# Designing a Helical Minibinder Against a GIY-YIG Nuclease Family Protein

The target is a GIY-YIG nuclease family protein from Bacillaceae.

Target sequence: MMKDVIEEQLYRLEILPLSNIKWKKFDLCLYSDSSNQEYLNAKKKIRECVPKGTSGVYILTNKEKVLYIGESEKNIHSRLRRHIDKIYVRTDSRSDFFKLKEHQGLLSIYYWSLPPNLVDKRKNIEALLTNALEPEYKKWDLKNQMDRLETAFSEIDQGFN

Starting binder sequence: DSDEEVEEAIKEFKEAVEEIKNSEISPEEKMEKLIKILEEVPDLFEKVKNKEEREKLKVLFKDIIKDLYKLLDELEQQ

Here is the predicted structure of the unmutated complex.
Amino acid sequence: MMKDVIEEQLYRLEILPLSNIKWKKFDLCLYSDSSNQEYLNAKKKIRECVPKGTSGVYILTNKEKVLYIGESEKNIHSRLRRHIDKIYVRTDSRSDFFKLKEHQGLLSIYYWSLPPNLVDKRKNIEALLTNALEPEYKKWDLKNQMDRLETAFSEIDQGFN
Amino acid sequence: DSDEEVEEAIKEFKEAVEEIKNSEISPEEKMEKLIKILEEVPDLFEKVKNKEEREKLKVLFKDIIKDLYKLLDELEQQ
């Protein structure tokens, strides 16, 4: 399904725009070289803004860019804390994406607490949003997968010569 | 793996690639599916002893990579 058709469908379903009342929004100012206190303040903000046990979909943005889209059946709060950890504490290979200068600074975090009858649709909603909004992490990750496969294949091919 | 088995696998890969390219899914979803096919080509390439069949697999790999870069360009221009 073409991006424009999916985006149009999201508007008809009143899922977009992100200014829709379904989306709650809060801001965090984040840098990878922040102090421990700034890290604790960011986690406190999430605790204040997102009830524990919230099911649904969330979107991380930086200024004009959609960075990441995710979902949780039971705890968006925990998922958002994990993203903060990637910026501050380096927990996995995805930290390289969130440490890029253009993906730091003032982040706007949107989340939609899904009513119980829609929780099972959370992955479909996430997929539609990902196709429509084309988050930067997805493009970055796909390119990295391509680069790794090219390198691996080149090494195998060289072994036959 | 016989040369006939390798030729059939190449045919199946090419058919899968064309189906994905002609589908009405998003460029990101096309890339995900093409990458899964691409992951299988080096494994087969490593097992194939026939030089001609290895060259066909190398061409297939390069063609899929070319399609992936075209899709990535589409995403970046939006």
């Amino acid at each position: 399904m073409m991006k424009d058709v999916i985006e149009e469908q999201l508007y008809r379903l009143e899922i977009l725009p992100l200014s829709n009342i379904k989306w709650k929004k809060f801001d965090l100012c984040l840098y990878s070289d922040s102090s421990n206190q700034e890290y604790l303040n960011a986690k406190k903000k999430i605790r204040e803004c997102v009830p524990k046990g919230t099911s649904g979909v969330y979107i991380l943005t930086n200024k004009e860019k959609v960075l990441y889209i995710g979902e949780s059946e039971k705890n968006i709060h925990s998922r958002l804390r994990r993203h903060i950890d990637k910026i501050y504490v380096r927990t996995d290979s995805r930290s390289d994406f969130f440490k890029l200068k253009e993906h730091q600074g003032l982040l706007s975090i949107y989340y939609w607490s899904l009513p119980p009858n829609l929780v099972d649709k959370r992955k479909n909603i996430e997929a539609l949003l990902t196709n429509a909004l084309e988050p930067e992490y997805k493009k970055w990750d796909l390119k990295n997968q391509m680069d790794r496969l090219e390198t691996a294949f080149s090494e195998i091919d060289q072994g036959f010569n | 793996d016989s040369d006939e088995e390798v030729e059939e696998a190449i045919k199946e890969f090419k058919e899968a690639v064309e189906e994905i390219k002609n589908s009405e899914i998003s460029p990101e979803e096309k890339m995900e599916k093409l990458i899964k096919i691409l992951e299988e080509v080096p494994d087969l390439f490593e097992k194939v002893k026939n030089k001609e069949e290895r060259e066909k697999l190398k061409v297939l790999f390069k063609d899929i990579i070319k399609d992936l870069y075209k899709l990535l360009d589409e995403l970046e221009q939006q």

The structures here are computed models, and each outcome is a predicted change in binding that nobody has measured.

## Round 1: F61W and Q78N

Each round changes one or two residues of the best design so far, called the parent. Here both substitutions fell on the binder's C-terminal side. F61, in the binder's third helix, lay against the target's L149, E150 and F153. Q78, in the tail at the end of the chain, rested on the target's K3. F61W swaps one aromatic ring for a larger one, while Q78N shortens a polar side chain.

The pair was computed to be strongly unfavorable, so the parent stayed as it was. Neither new side chain could be placed reliably in the model, so the contacts don't explain the result. The extra bulk of tryptophan may have been hard to fit at position 61, but the two changes were not tested apart.

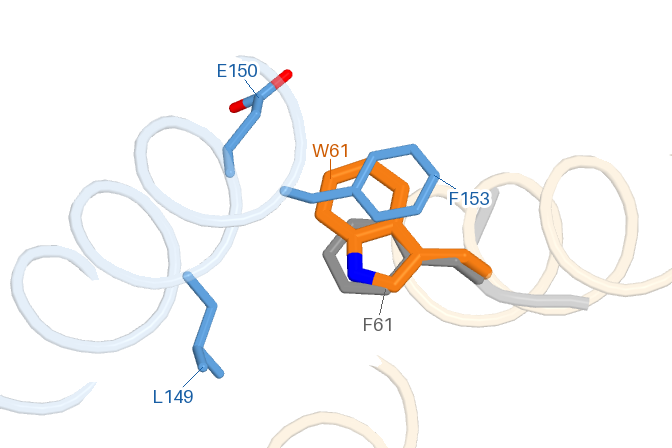
Close-up of F61W, with the old side chain in gray, the new one in orange and the target's L149, E150 and F153 in blue. Dashes in these pictures mark polar contacts in a single prediction; some don't hold up in repeat predictions, and the text doesn't count them.

## Round 2: E28I

E28 sits near the start of the binder's second helix, where it touched the target's K138. The substitution replaces a charged side chain with a branched, greasy one.

By prediction this was strongly favorable, and E28I was carried forward into a new parent. I28 kept its contact with the target's K138 and added T130 and E134. The likely reason is that isoleucine, which has no charge to keep hydrated, gains more from lying against the carbon portions of these side chains than glutamate did. Since this was a single substitution, the gain belongs to it alone.

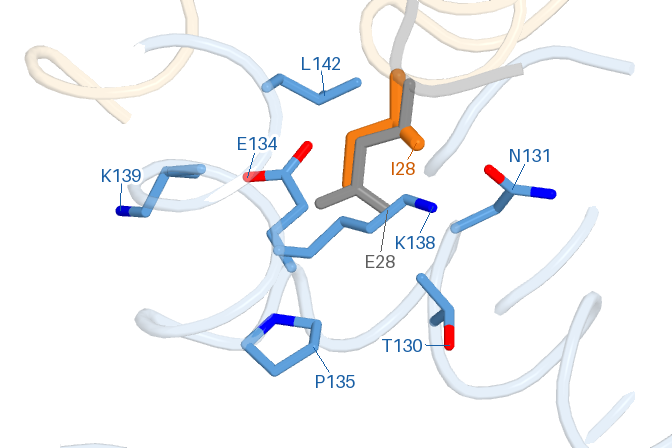
Close-up of E28I against the target's T130, N131, E134, P135, K138, K139 and L142.

## Round 3: E24G

E24 lies in the loop leading into the second helix. Its backbone hydrogen-bonded to the backbone of the target's M1, and the residue also rested on M2. Glycine removes the side chain altogether.

The computed change was negligible, and the parent kept its E24. In the model G24 only grazed the target's M2, and the hydrogen bond to M1 was gone. That so little followed suggests that these contacts with the target's first residues add little to the predicted binding.

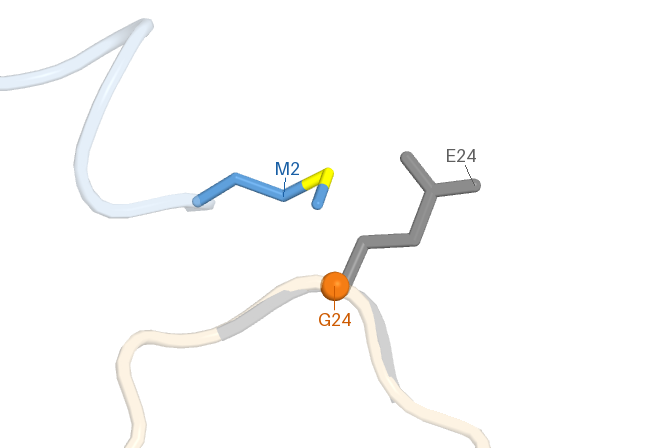
Close-up of E24G beside the target's M2.

## Round 4: F45M and L68K

F45, in the second helix, nestled among the target's F153, I156, D157 and F160. L68, in the third helix, touched the target's M146. One substitution trades an aromatic ring for a flexible chain, and the other puts a positive charge where there was a greasy side chain.

Together they were computed to be strongly unfavorable, and neither was kept. M45 still reached F153, D157 and F160 but lost I156. K68 hydrogen-bonded to the backbone of the target's L142 and stayed against M146. Elsewhere, the binder's L38, P42 and Y69 lost contacts with the target's L149, F153 and K143. A charge set against a greasy methionine is a plausible cost, as is the loss of the ring at position 45, but the round cannot separate them.

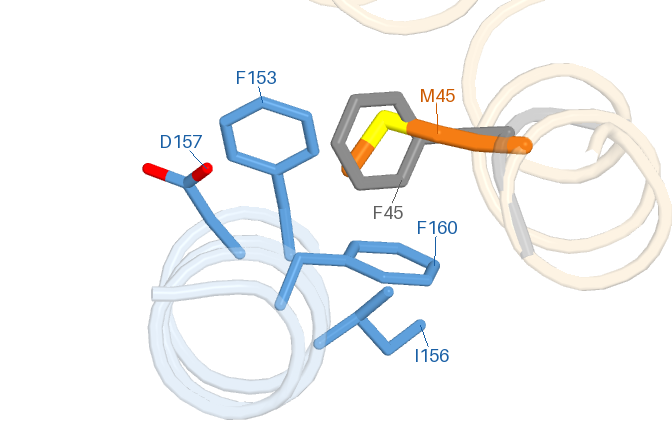
Close-up of F45M among the target's F153, I156, D157 and F160.

## Round 5: P42M and R54L

P42, midway along the second helix, touched the target's F153. R54, near the start of the third, lay against F160. Both substitutions bring in greasy side chains, and R54L also removes a positive charge.

The pair was predicted to be neutral, and the parent was retained. M42 spread over the target's A152, F153 and I156, and L54 still met F160. Against that, the binder's F45 lost D157 and F160, and E46 lost I156. The new contacts may simply have been paid for by those given up nearby.

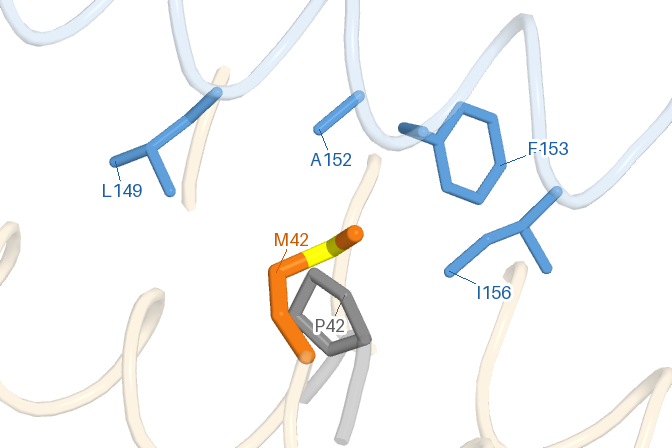
Close-up of P42M near the target's L149, A152, F153 and I156.

## Round 6: I25L

I25, in the loop before the second helix, made only light contact with the target's M1 and M2. Leucine is the same size and just as greasy, but branches at a different point.

Almost no change was computed, and I25 remained in the parent. L25 brushed M1 and no longer reached M2. A residue at the fringe of the interface probably has little to win or lose from so mild a change.

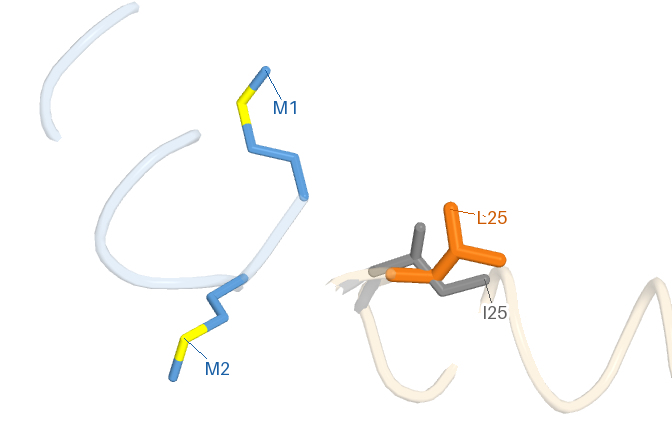
Close-up of I25L beside the target's M1 and M2.

## Round 7: E46F

E46, on the second helix, rested on the target's I156. Phenylalanine replaces its negative charge with a large aromatic ring.

Despite the change in character, the prediction came out level with the parent, which was left unaltered. F46 touched the target's F160 in place of I156. One greasy contact had taken the place of another, which may be why the balance hardly moved.

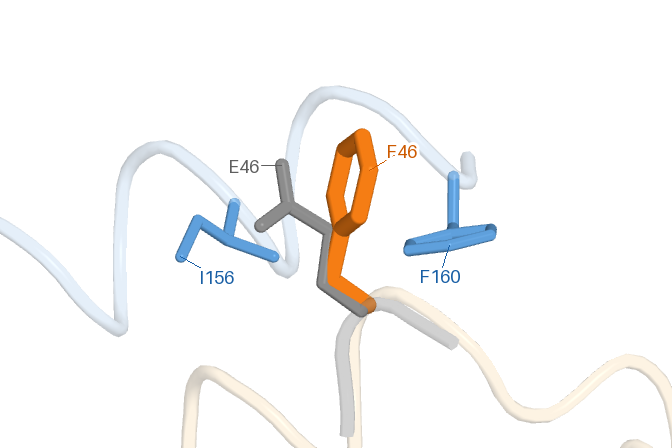
Close-up of E46F near the target's I156 and F160.

## Round 8: I35F and E39D

I35 and E39 are a turn apart on the second helix. I35 lay against the target's L142 and M146, and E39 against L149. I35F adds bulk, while E39D keeps the negative charge on a shorter side chain.

A large unfavorable change was computed, and both substitutions were dropped. F35 actually touched more of the target, reaching L142, Q145, M146 and L149, whereas D39 only skimmed L149. The binder's E32 also lost its packing against K138. The larger ring may have disturbed its surroundings, but the pair was not separated, and a wider reach clearly did not bring a better prediction.

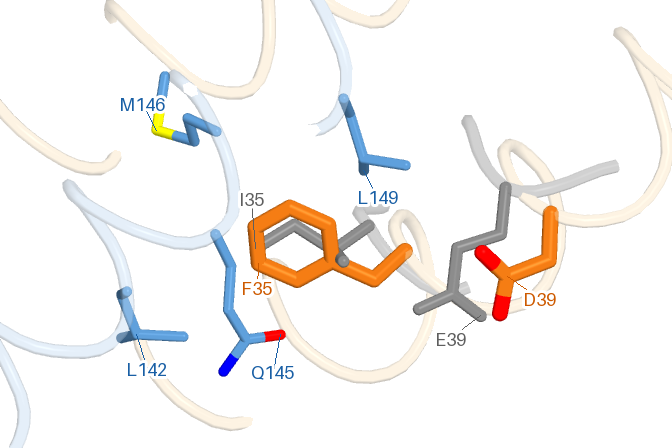
Close-up of I35F and E39D with the target's L142, Q145, M146 and L149.

## Round 9: P42V and Y69E

P42 touched the target's F153, as before. Y69, on the third helix, lay against K143 and M146 and hydrogen-bonded to D147 and E150. P42V is a swap between small nonpolar residues, while Y69E exchanges an aromatic ring for a negative charge.

The pair was computed to be about neutral, so the parent went on unchanged. V42 held on to F153. E69 lost the tyrosine's contacts and sat near the target's E150, which is also negative. The binder's R54 gained a salt bridge with D157, while F45 let go of F160. That new salt bridge may have offset some of the loss, though the contacts alone would have suggested a worse result.

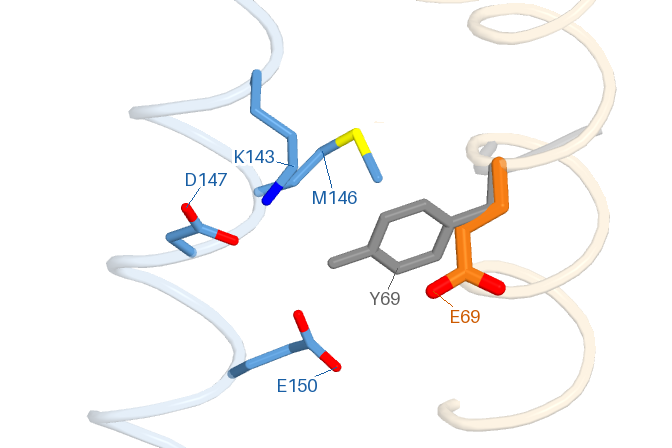
Close-up of Y69E near the target's K143, M146, D147 and E150.

## Round 10: F45Y

F45 was still surrounded by the target's F153, I156, D157 and F160. Tyrosine keeps the aromatic ring and adds a hydroxyl group.

This was predicted to make no real difference, and F45 was kept. Y45 preserved every one of those contacts and added a hydrogen bond to D157. The new bond may do little more than repay the cost of taking a polar group out of water.

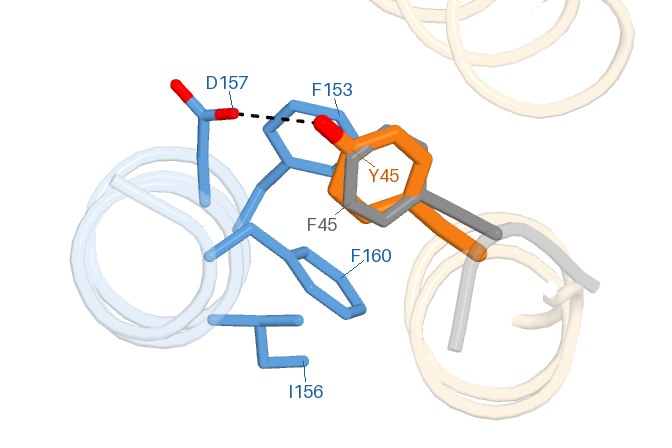
Close-up of F45Y among the target's F153, I156, D157 and F160.

## Round 11: R54Y and K58Y

These neighbors lie one turn apart on the third helix. R54 touched the target's F160. K58 lay against F153 and D157 and formed a salt bridge with D157. Both substitutions replace a positive charge with an aromatic ring.

The computed change was plainly unfavorable, and the parent held. Y54 kept F160 and hydrogen-bonded to D157, but Y58 met only F153. Around them, the binder's P42 moved from F153 to I156, F45 lost D157 and E46 lost I156. Losing the charge pairing between K58 and D157 is a reasonable suspect, although the round doesn't isolate it.

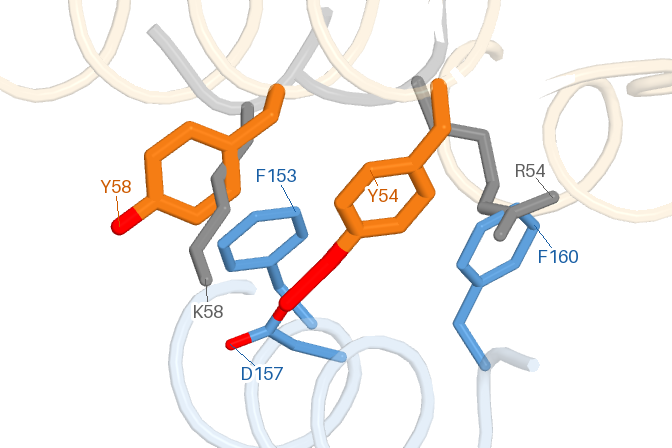
Close-up of R54Y and K58Y near the target's F153, D157 and F160.

## Round 12: F61Y and I65N

F61 again faced the target's L149, E150 and F153, and I65, one turn further along the third helix, touched E150. Both substitutions add polarity, a hydroxyl group at 61 and an amide at 65.

Predicted binding became clearly less favorable, and neither change was adopted. Y61 hydrogen-bonded to the backbone of the target's L149 but lost E150, while N65 gained a hydrogen bond to E150. The binder's I35 lost L142, F45 lost D157, and P42 exchanged F153 for I156. The added hydrogen bonds apparently did not make up for polar groups placed at a mostly greasy surface.

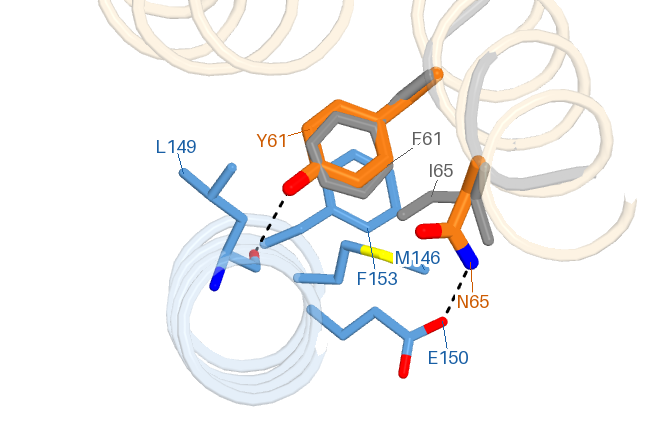
Close-up of F61Y and I65N with the target's M146, L149, E150 and F153.

## Round 13: L75I

L75, near the end of the third helix, lay against the target's E134 and K139. Isoleucine is equally greasy and differs only in shape.

The outcome was computed to be essentially level, so L75 stayed. I75 touched the same target residues, while the binder's I28 exchanged T130 for L142. With size and greasiness preserved, a flat result makes sense.

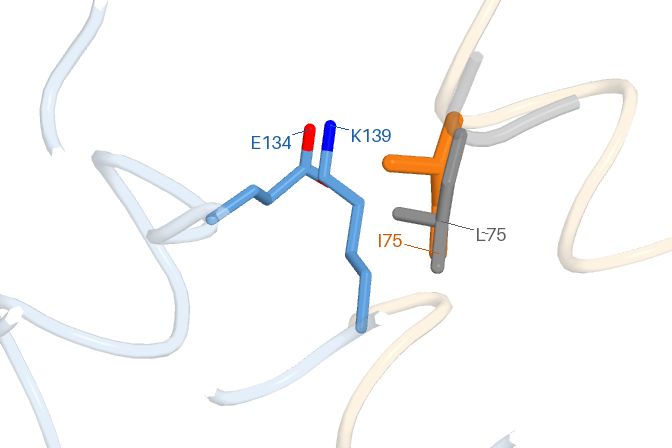
Close-up of L75I beside the target's E134 and K139.

## Round 14: E32D

E32, on the second helix, lay along the target's K138 and formed a salt bridge with it. Aspartate carries the same charge on a shorter side chain.

No meaningful change was predicted, and the parent kept E32. D32 retained the salt bridge but not the packing along K138. Keeping the charge pairing may be what mattered most here.

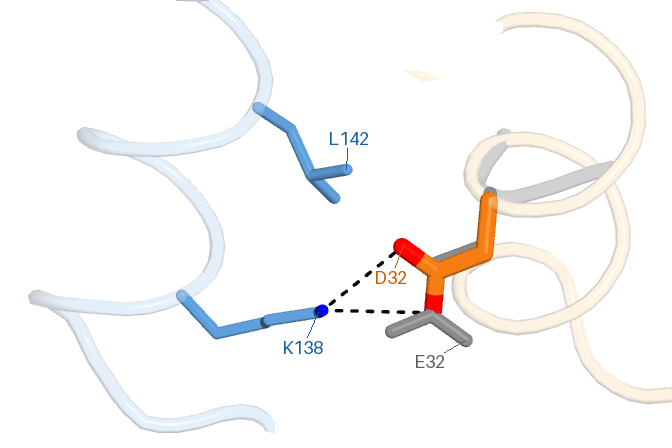
Close-up of E32D near the target's K138 and L142.

## Round 15: Y69F

Y69 touched the target's K143 and M146 and hydrogen-bonded to D147 and E150. Phenylalanine keeps the ring but loses the hydroxyl group.

The substitution was computed to be neutral, leaving the parent as it was. F69 met only M146, and both hydrogen bonds were gone. At the edge of an interface, water can often stand in for such bonds, which may explain why their loss cost so little.

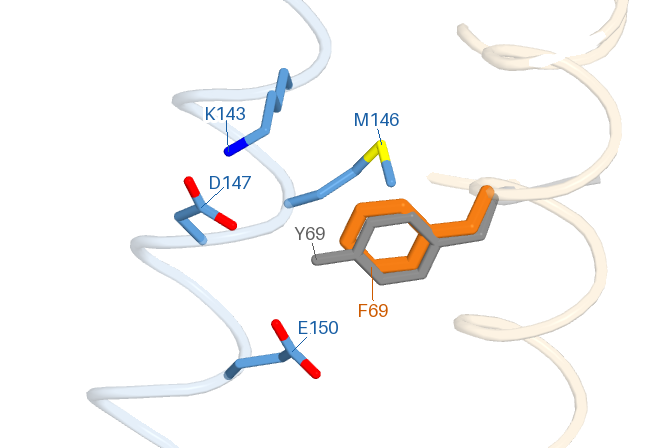
Close-up of Y69F near the target's K143, M146, D147 and E150.

## Round 16: L38K and R54K

L38, in the middle of the second helix, touched the target's L149, and R54 lay against F160. L38K introduces a positive charge, while R54K keeps the one already there.

This pair was predicted to be strongly unfavorable and was set aside. K38 and K54 touched the same target residues as before. The binder's I35 moved from L142 to L149, P42 moved from F153 to I156, F45 lost D157 and E46 lost I156. A charged lysine facing a leucine is the likelier burden, but the round does not prove it.

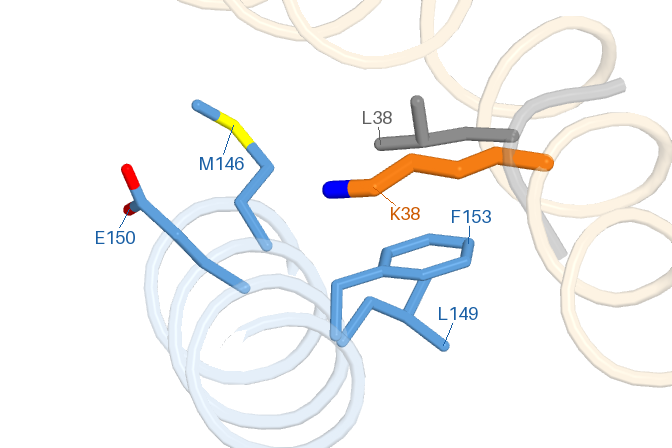
Close-up of L38K near the target's M146, L149, E150 and F153.

## Round 17: S26T and L72Y

S26, in the loop before the second helix, touched and hydrogen-bonded to the target's N131, and its backbone bonded to that of M1. L72, late in the third helix, lay against K143. S26T adds a methyl group, and L72Y brings in a larger aromatic ring with a hydroxyl.

The pair was computed to be favorable, and both substitutions entered a new parent. T26 kept its hydrogen bond to N131 and reached K3, though the backbone bond to M1 was lost. Y72 covered both K139 and K143. The binder's I28 also gained L142 and M31 gained M146, while I35 lost L142. An aromatic ring suits a neighborhood of lysines, which may have helped, but the credit can't be divided between the two.

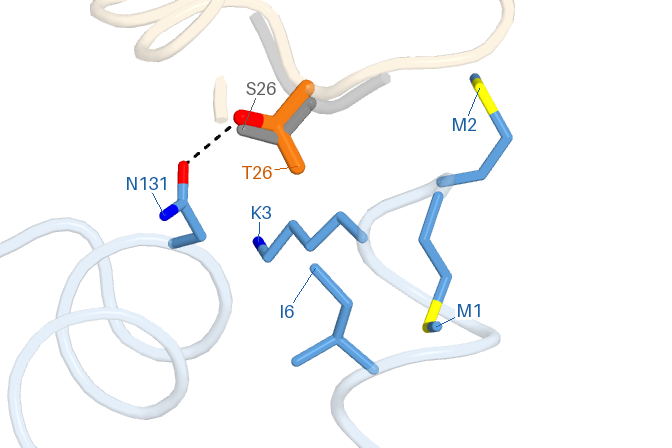
Close-up of S26T with the target's M1, M2, K3, I6 and N131.

## Round 18: L75Q

L75 still lay against the target's E134 and K139. Glutamine is similar in length but carries a polar amide.

The change was computed to be plainly unfavorable, so L75 remained. Q75 hydrogen-bonded to E134 and stayed against K139. The binder's I35 gained L142, while I28 lost T130. The new hydrogen bond probably did not repay the loss of a greasy side chain.

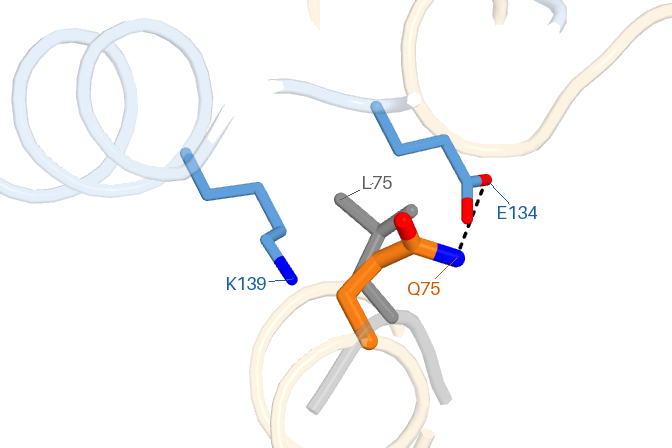
Close-up of L75Q beside the target's E134 and K139.

## Round 19: E32Y and I65W

E32 paired with the target's K138 through a salt bridge, and I65 touched E150. Both substitutions bring in large aromatic side chains, and E32Y also removes a negative charge.

Together they were predicted to be strongly unfavorable, and the parent was not changed. Y32 touched K138 and L142 and hydrogen-bonded to D141, while W65 reached M146, L149 and E150. Nearby, the binder's I35 gained Q145 and L149, and Y72 gained L142, but I28 lost E134, K138 and L142. The lost salt bridge and the displaced I28 both fit the result, without showing which substitution was to blame.

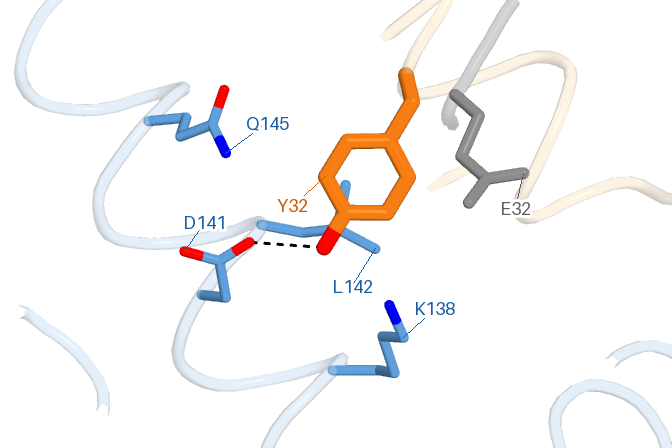
Close-up of E32Y near the target's K138, D141, L142 and Q145.

## The final design

The best design overall is the parent from round 17, which carries E28I, S26T and L72Y. It was computed to be strongly favorable relative to the starting design, and its interface was modelled with confidence.

Final binder sequence: DSDEEVEEAIKEFKEAVEEIKNSEITPIEKMEKLIKILEEVPDLFEKVKNKEEREKLKVLFKDIIKDLYKLYDELEQQ

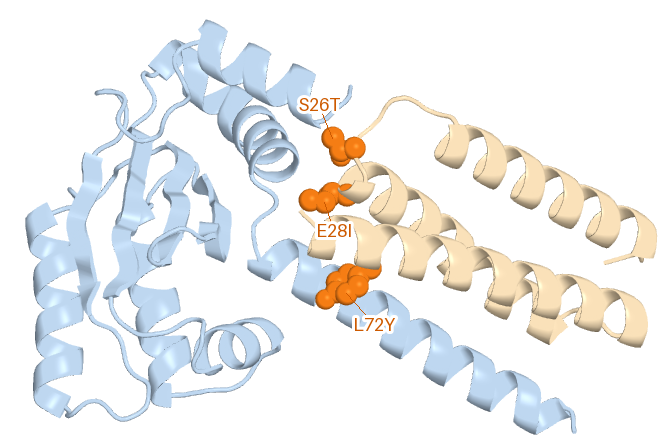
The whole final complex, with the target in pale blue, the binder in pale orange and the side chains that differ from the start as orange spheres.

## What this target wants from a binder

The predictions favor a greasy center flanked by matched charges. On the binder's second helix, I35 and L38 face the target's M146 and L149, while F45 sits among F153, I156, D157 and F160. On the third helix, F61, I65 and L68 cover the stretch from M146 to F153. Position 45 accepts tyrosine as well as phenylalanine. At 61, phenylalanine is the safest choice, since tryptophan and tyrosine both appeared in unfavorable pairs. Those pairs also leave some doubt about positions 35, 38, 65 and 68, but none of them gives a reason to move away from the greasy residues already there.

At the other end of the site, the clearest lesson is isoleucine at 28, which was tested alone. Position 75 favors leucine or isoleucine over glutamine, also on single substitutions. Threonine at 26, near the target's N131, and tyrosine at 72, over K139 and K143, are favored as a pair.

Charge is best placed opposite its partner. An acid at 32 suits the target's K138, and aspartate serves about as well as glutamate. Lysine at 58 suits D157, though the evidence comes from a paired change.

Other positions look forgiving. Residues 24, 25, 46 and 69 took quite different side chains with little predicted effect, and 42 did so within neutral pairs. Position 54 accepted leucine in one such pair, but its other changes came in unfavorable company.

The predictions advise against putting polar or charged groups into the greasy center, adding bulk there just to touch more of the target, or counting on a new hydrogen bond to pay for lost greasy contact.